Nanobody variants against the cyclophilin domain of PPIL2

The site on the cyclophilin-type domain of human PPIL2 posed a mixed chemical problem. Aromatic and aliphatic side chains lay among charged residues and loops with exposed backbone, so a binder had to cover greasy surface without leaving buried polar groups unpaired. All structures and binding effects described here were inferred by computation, and none was measured.

Target sequence: KKGYVRLHTNKGDLNLELHCDLTPKTCENFIRLCKKHYYDGTIFHRSIRNFVIQGGDPTGTGTGGESYWGKPFKDEFRPNLSHTGRGILSMANSGPNSNRSQFFITFRSCAYLDKKHTIFGRVVGGFDVLTAMENVESDPKTDRPKEEIRIDATTV

Starting nanobody (VHH) sequence: EVQLVESGGGLVQPGRSLTLSCAASGFISGDRILGWYRQAPGKQRELVAAILGKDTDYADSVKGRFTISRDNAKNSIYLQMNSLRPEDTALYYCAAFYLAGSADYWGQGTQVTVSS

Predicted structure:
């Protein structure tokens, strides 16, 4: 019903609960990408204090990444899911129905993203790790963390 | 391809108001997040106001005092800043971006100084 994934990062572990019951396609994409080691070695390429941290792009540029199926897939918006609070796991995109592999985790409420980005999970453990990630200073021109924040492996 | 140019900054006394404008040289898709960032000396840049479609949001430090808006006919984004405080002193940037996409557009910034 719910899925669980652990991100083993160089800052520590983040434990994610996935809303497989509510956003099944989005969760399948994420889980299958984890199982094929797609996220291993990828970085969080963009971190903006008091907003989000973003990753899931194997190229590390912010312009790359591909879904498990090799093509973009549809949004799965749910009225009972909102970007309210810290630790919301959601899909990055470049407009409607453009989900691929990139995702973000909120540092604070971002409700203006509701019905624009598919929420598919939440952080349920490792908030100290999330805070450590937020405290890494980012380049003001690119928002790239000055010290690399990397997913070393994932556990499904 | 798209250039963003901010204007309207300046020196103002605490409690006064300013309106910042951001003119875009071309079309900005409604699917891009439009935002105002600020960077105070010695601090990291922070997002203070955002608009996506018709939905807006604000940093806690500016809620109730700042209002973001857009005028699609003029390709412009505005930040109305009321009840200004010395801690609002910063270089203010407008930006247009996707969370997953190639081209982020940033302005060069406009300085706001709140001082008696």
């Amino acid at each position: 019903k719910k899925g669980y994934v652990r991100l083993h990062t160089n800052k520590g572990d983040l434990n994610l609960e996935l809303h497989c019951d509510l956003t099944p396609k989005t969760c399948e994409n994420f889980i299958r990408l984890c199982k094929k080691h797609y996220y291993d070695g990828t970085i969080f390429h963009r971190s903006i204090r008091n907003f989000v941290i973003q990753g899931g792009d194997p190229t590390g540029t912010g312009t790359g990444g591909e879904s498990y199926w090799g093509k973009p897939f549809k949004d799965e918006f749910r009225p009972n899911l909102s970007h309210t609070g810290r630790g919301i796991l959601s899909m990055a995109n470049s407009g409607p129905n453009s989900n691929r592999s990139q995702f973000f985790i909120t540092f604070r409420s971002c409700a203006y993203l509701d019905k624009k980005h598919t929420i598919f999970g939440r952080v349920v453990g490792g908030f100290d790790v999330l805070t450590a990630m937020e405290n890494v200073e980012s380049d003001p021109k690119t928002d790239r963390p000055k010290e690399e924040i990397r997913i070393d492996a994932t556990t499904v | 391809e798209v250039q963003l140019v901010e204007s309207g900054g300046g020196l103002v006394q605490p409690g006064r108001s300013l309106t910042l404008s951001c003119a875009a040289s071309g079309f900005i898709s409604g699917d891009r997040i439009l935002g105002w960032y600020r960077q105070a000396p010695g601090k990291q840049r922070e997002l203070v106001a955002a608009i996506l479609g018709k939905d807006t949001d604000y940093a806690d430090s500016v809620k109730g005092r700042f209002t973001i808006s857009r005028d699609n006919a003029k390709n412009s984004i505005y930040l109305q800043m009321n009840s200004l405080r010395p801690e609002d002193t910063a270089l203010y940037y407008c930006a247009a971006f996707y969370l997953a996409g190639s081209a982020d557009y940033w302005g060069q910034g406009t300085q706001v100084t709140v001082s008696s």

Numbering ran sequentially along each chain and followed no antibody scheme. In the starting model, the binder's CDR3 lay against target Arg46, Phe51 and the loop around Asn93. CDR1 and CDR2 met the region around target Tyr112 and Leu113, and the framework reached the loop around target Pro140. A script chose the swaps, and each trial was made on and compared with the working design, meaning the best one up to that point.

1. With isoleucine in place of Leu34 in CDR1 and alanine in place of Asp55 in CDR2, predicted binding was improved. Binder residue 34 had no steady contact with the target in either form. Residue 55 stayed against target Tyr112, and binder Asp31 gained a salt bridge to target Lys116. A methyl group may have suited the aromatic ring better than a carboxylate, which is costly to strip of water, but neither swap was tested alone. Both were carried into the working design.

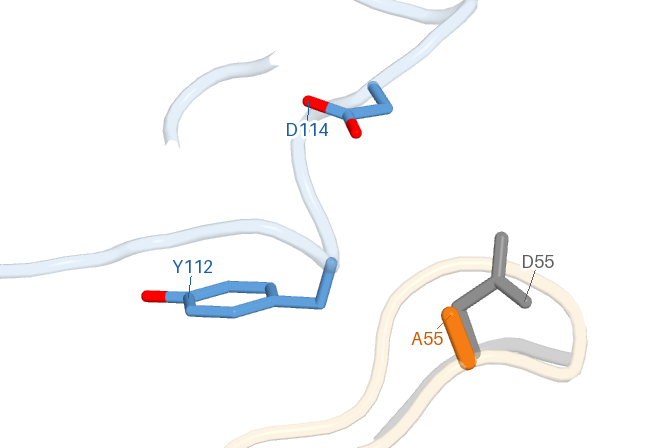
Alanine in place of Asp55, with the old side chain gray, the new one orange, and target Tyr112 and Asp114 blue. Here and below, any dashes link polar atoms that lie close in one sampled model; some don't hold up in repeat predictions, and the text doesn't count them.

2. Phenylalanine in place of Asp31 in CDR1, together with aspartate in place of Tyr98 in CDR3, sent computed binding far down. Phe31 still lay against target Gly95 and Pro96 and touched Lys116, but could not form the salt bridge. Asp98 made a backbone hydrogen bond to target Arg46 and lacked the tyrosine's contact with target Ser94. Either loss could have mattered, and the pair was dropped.

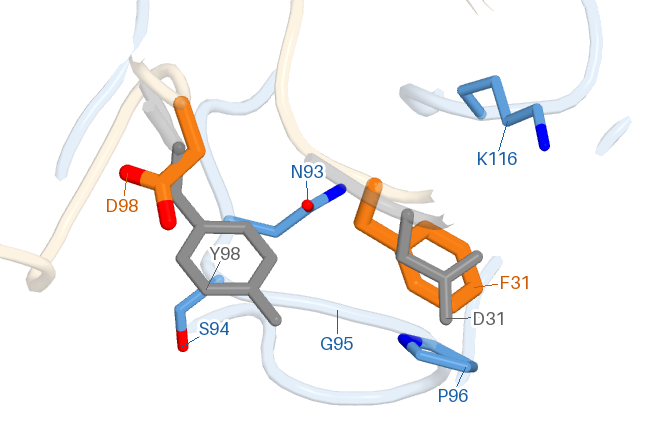
Phenylalanine in place of Asp31 and aspartate in place of Tyr98, with target Ser94, Gly95, Pro96 and Lys116.

3. Predicted affinity was lower with serine in place of Ala55. Both side chains rested on target Tyr112, so the main local difference was an added hydroxyl with no hydrogen bond to the target. This suggested a preference for a nonpolar group beside the ring, consistent with trial 1. Alanine stayed.

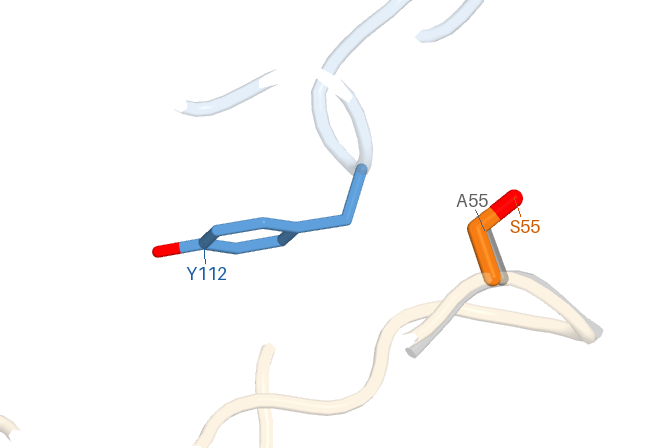
Serine in place of Ala55, beside target Tyr112.

4. Histidine in place of Ala100 in CDR3 made the modelled interaction weaker. Alanine had fitted against target Ala92, Asn93 and Gln102. Histidine kept the backbone hydrogen bond with Asn93, reached target Thr63 and Ser94 and bonded to the backbone of Gly64, but lost touch with Ala92. The added contacts apparently did not repay the cost of fitting a polar ring where a methyl had been, and the swap was not kept.

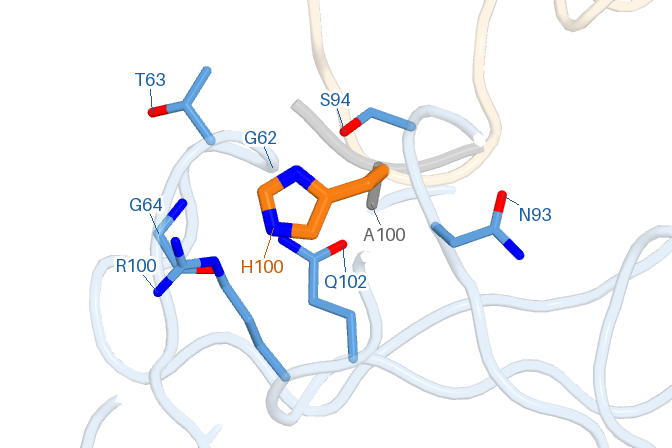
Histidine in place of Ala100, among target Thr63, Gly64, Asn93, Ser94 and Gln102.

5. With phenylalanine in place of Ile33 in CDR1, the nanobody was predicted to bind much more weakly. Isoleucine had made a hydrophobic contact with target Leu113, whereas the variant could not be placed reliably on the target. The rigid ring may have been too large for the space, though there was no dependable structure to confirm this. Isoleucine was retained.

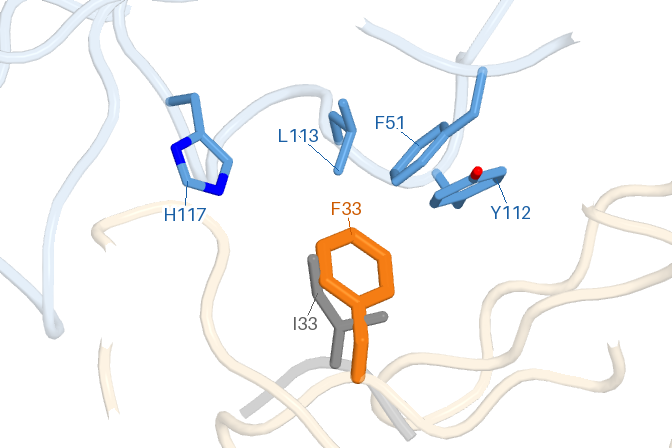
Phenylalanine in place of Ile33, with target Phe51, Tyr112, Leu113 and His117.

6. Asparagine in place of Tyr98 greatly reduced predicted binding. Its backbone bonded to target Arg46, but the contact with target Ser94 disappeared. CDR1 also changed: binder Asp31 lost target Pro96 and the Lys116 salt bridge, and binder Ile33 moved from target Leu113 to Phe51 and Tyr112. The tyrosine, which stayed, may therefore have both covered Ser94 and helped position the neighboring loop.

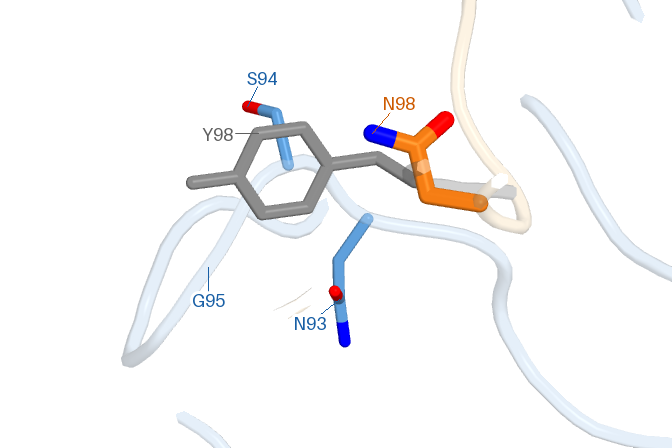
Asparagine in place of Tyr98, near target Asn93, Ser94 and Gly95.

7. Computed binding went down with arginine in place of Tyr98. Arginine preserved the contact with target Ser94 and hydrogen-bonded to its backbone. However, binder Asp31 again lost target Pro96 and its salt bridge, and binder Leu52 left target Leu113. The penalty was smaller than with asparagine, perhaps because a long side chain replaced more of the ring's surface. The working design kept tyrosine.

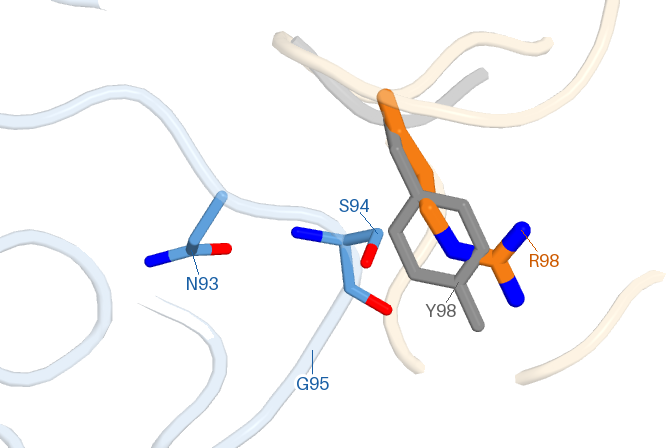
Arginine in place of Tyr98, near target Asn93, Ser94 and Gly95.

8. Valine in place of Leu52 in CDR2 gave lower predicted affinity. Leucine had spanned target Leu113 and Lys116, while valine reached only the lysine. The salt bridge from binder Asp57 to target Arg108 was lost as well. Valine was probably too short to cover this hydrophobic patch, and it was set aside.

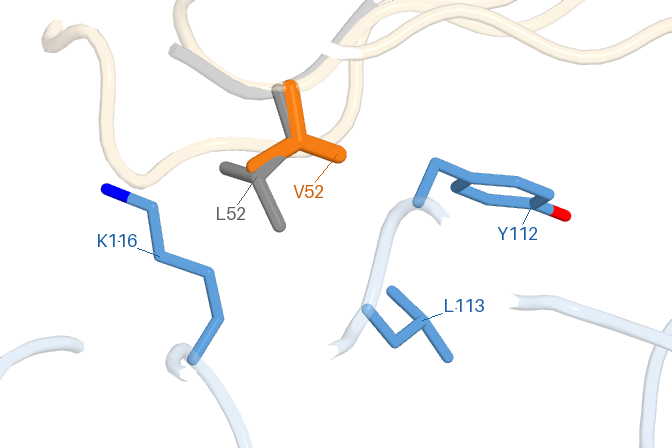
Valine in place of Leu52, with target Tyr112, Leu113 and Lys116.

9. With glutamine in place of Phe97 and histidine in place of Ala100, both in CDR3, the modelled interaction got weaker. The aromatic contact with target Phe51 vanished, and Gln97 only grazed target Arg46, Ile48 and Asp143. His100 formed hydrogen bonds to target Gly64 and Gln102, while binder Asp104 came close to the like charge of target Asp143. Histidine alone had already been unfavorable, so the glutamine's share was unclear. Neither was kept.

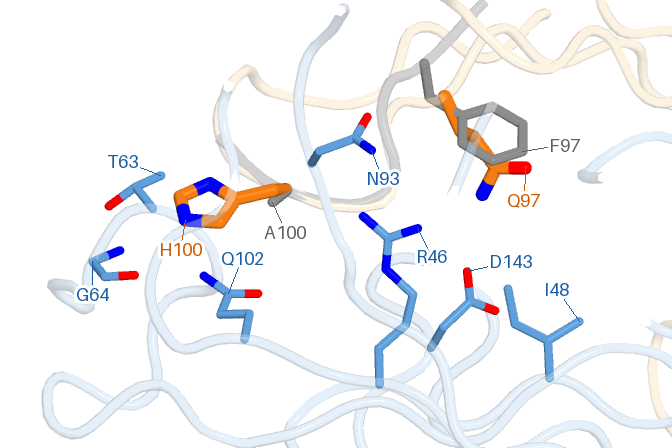
Glutamine in place of Phe97 and histidine in place of Ala100, with target Arg46, Ile48, Gly64, Asn93, Gln102 and Asp143.

10. Glutamate in place of Leu99 in CDR3 left predicted affinity far lower. Leucine had occupied a pocket formed by target Phe51, Ala92, Phe104 and His117, with its backbone bonded to target Gln54. The variant yielded no trustworthy bound arrangement. Burying a carboxylate in a largely nonpolar pocket was the likely difficulty, and leucine remained.

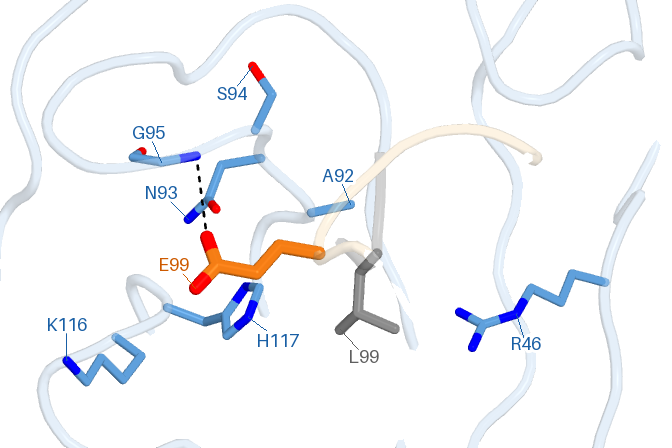
Glutamate in place of Leu99, with target Arg46, Ala92, Asn93 and His117.

11. For alanine in place of Phe97, computed binding fell steeply. The phenyl ring had leaned on target Phe51, and without it the model settled on no convincing complex. A methyl presumably could not fill the same space. Glutamine had also lost that contact in trial 9, which fitted a need for a large hydrophobic group here. The swap was discarded.

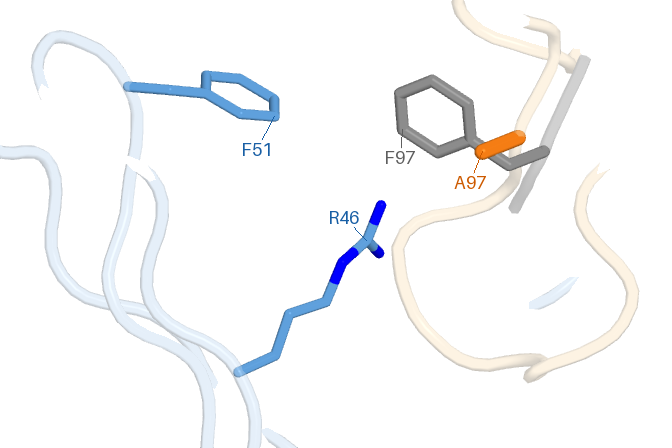
Alanine in place of Phe97, beside target Arg46 and Phe51.

12. Glutamine in place of Asp57 in CDR2 left predicted binding essentially unchanged. The salt bridge to target Arg108 gave way to hydrogen bonds with the backbone of target Ser109 and Ala111 and a contact with Cys110, while the contact with Tyr112 persisted. The exchange appeared roughly even, suggesting that this salt bridge was replaceable. The working design stayed as it was.

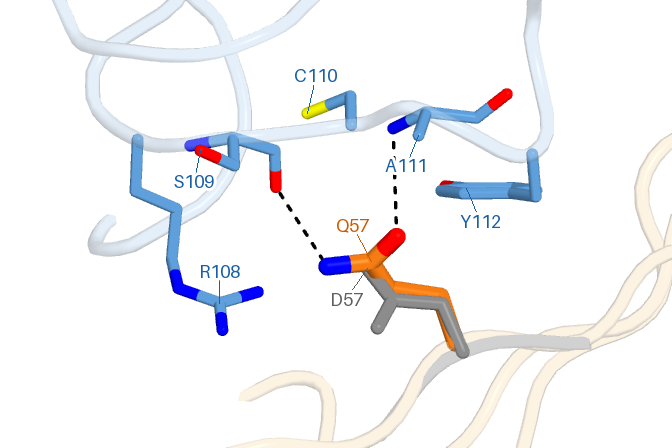
Glutamine in place of Asp57, along target Arg108 through Tyr112.

13. A variant with lysine in place of Leu52 and tryptophan in place of Ala100 was predicted to bind far more weakly. Lys52 hydrogen-bonded to target His117 but gave up Leu113 and brought a positive charge beside target Lys116. Trp100 spread toward target Thr63, Gly64 and Arg100, losing Ala92 and the backbone bond with Asn93. Binder Asp31 also lost its salt bridge. Either charge or bulk could have been responsible, and both swaps were dropped.

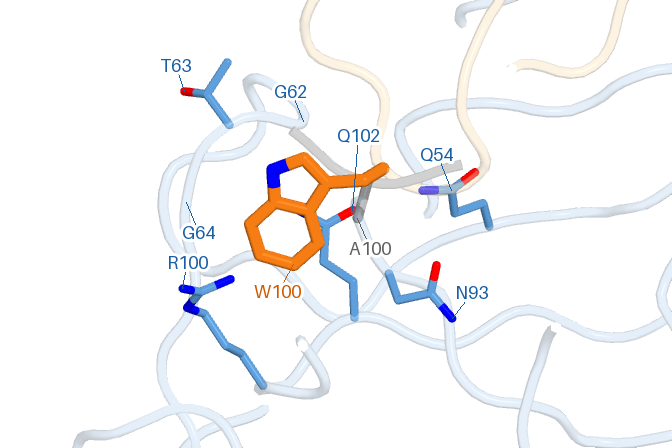
Tryptophan in place of Ala100, among target Thr63, Gly64, Asn93, Arg100 and Gln102.

14. With alanine in place of Gly101 in CDR3, predicted binding was reduced. Glycine had made a backbone-to-backbone hydrogen bond with target Gly62, whereas alanine merely brushed target Arg46, Gly62 and Ser94. The bond may have required a close approach or a backbone shape that a methyl group hindered. Glycine was kept.

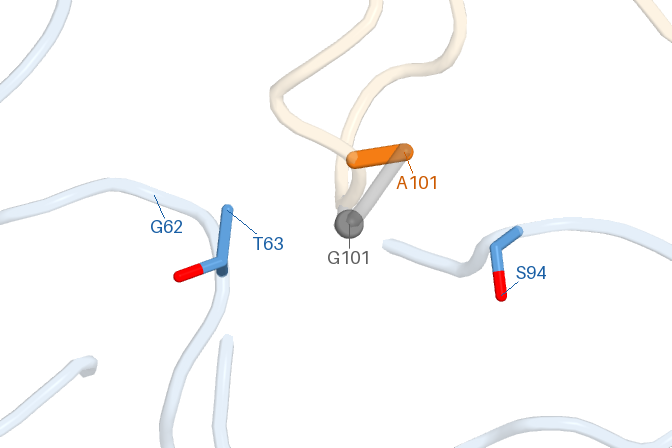
Alanine in place of Gly101, near target Gly62, Thr63 and Ser94.

15. Glutamine in place of Asp31 and threonine in place of Ala100 made the modelled interaction much weaker. No reliable complex emerged, so the new contacts were unknown. Glutamine lacked the charge that had paired with target Lys116, and branched threonine may have crowded target Ala92 and Asn93. The effects could not be separated, and neither swap went forward.

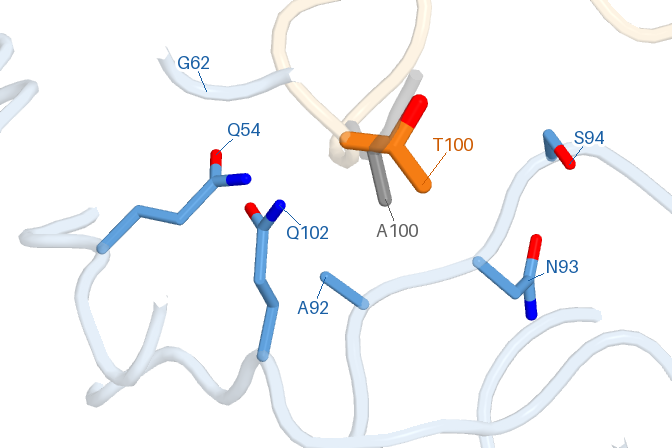
Threonine in place of Ala100, with target Gln54, Ala92, Asn93 and Gln102.

16. With glycine in place of Asp57, computed binding went up. Residue 57 lost its salt bridge to target Arg108 and nearly all contact with Tyr112. In the framework, binder Leu47 gained a backbone hydrogen bond with target Arg49, binder Tyr37 met target Ile48, and binder Glu46 bonded to target Asn50. The Tyr37 and Glu46 contacts had also appeared in unfavorable variants, so the Leu47 bond was the distinctive gain. Removing the side chain may have let the framework settle closer. Gly57 joined the working design.

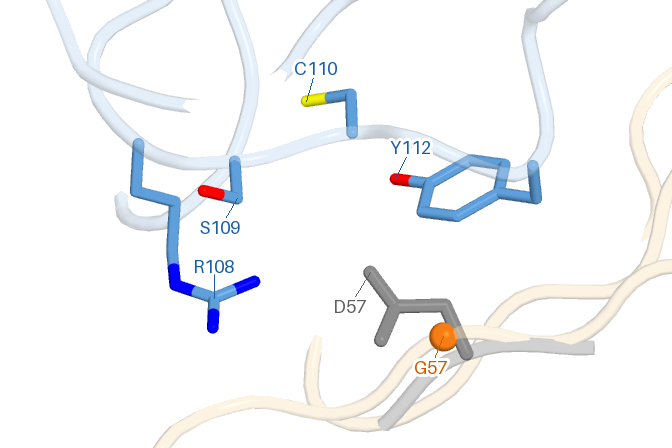
Glycine in place of Asp57, with target Arg108, Ser109, Cys110 and Tyr112.

17. Arginine in place of Tyr98, combined with glycine in place of Ser102 in CDR3, lowered predicted affinity. Arg98 kept the contacts with target Arg46 and Ser94, but Gly102 lost the serine's contact with target Thr63. Binder Asp31 came away from target Gly95, Pro96 and Lys116. This echoed trial 7, although the glycine may also have contributed. The pair was not kept.

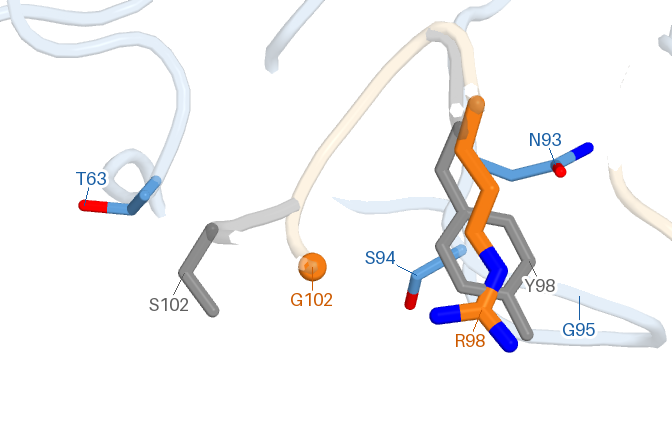
Arginine in place of Tyr98 and glycine in place of Ser102, with target Thr63, Asn93, Ser94 and Gly95.

18. With aspartate in place of Ala103 in CDR3, the nanobody was predicted to bind slightly more tightly. Neither residue touched the target consistently, and the only new contact was between binder Glu46 and target Arg49. The contacts did not clearly explain this small gain. The swap was carried forward.

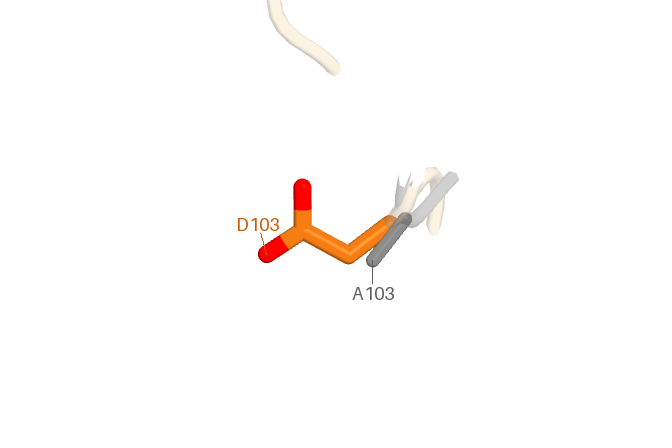
Aspartate in place of Ala103, with no target residue close enough to be drawn.

The best design overall came from trial 18. It carried isoleucine in place of Leu34, alanine in place of Asp55, glycine in place of Asp57 and aspartate in place of Ala103. Its predicted affinity was far higher than that of the start, and its interface was modelled with confidence. In that model, target Arg108 formed a salt bridge with binder Asp60.

Final sequence: EVQLVESGGGLVQPGRSLTLSCAASGFISGDRIIGWYRQAPGKQRELVAAILGKATGYADSVKGRFTISRDNAKNSIYLQMNSLRPEDTALYYCAAFYLAGSDDYWGQGTQVTVSS

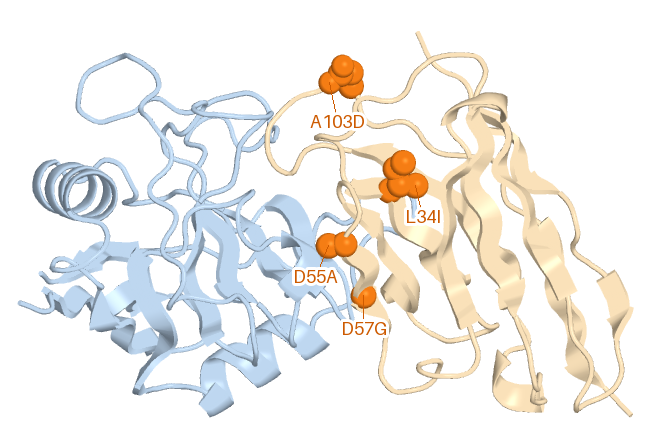
The whole final complex, with the target pale blue, the binder pale orange and the side chains that differ from the start as orange spheres.

The predictions favored a binder whose CDR3 carried the core of the interface: an aliphatic Leu99 in the target's hydrophobic pocket, an aromatic Phe97 against target Phe51, and Tyr98 over target Ser94. They favored very small residues next, with Ala100 and Gly101 making backbone bonds to target Asn93 and Gly62. Around this core, they preferred medium-sized aliphatic side chains at binder positions 33 and 52 against target Leu113, alanine at 55 beside target Tyr112, and glycine at 57. Binder Asp31, Arg45 and Asp104 paired with target Lys116, Asp143 and Arg46 respectively, though no trial isolated their value.

The changes to avoid, by these predictions, were a negative charge at binder position 99, loss of the ring at 97 or 98, added bulk at 33, 100 or 101, a shorter side chain at 52 and a polar one at 55. Close nonpolar fit and backbone pairing generally served predicted binding better than additional side-chain hydrogen bonds.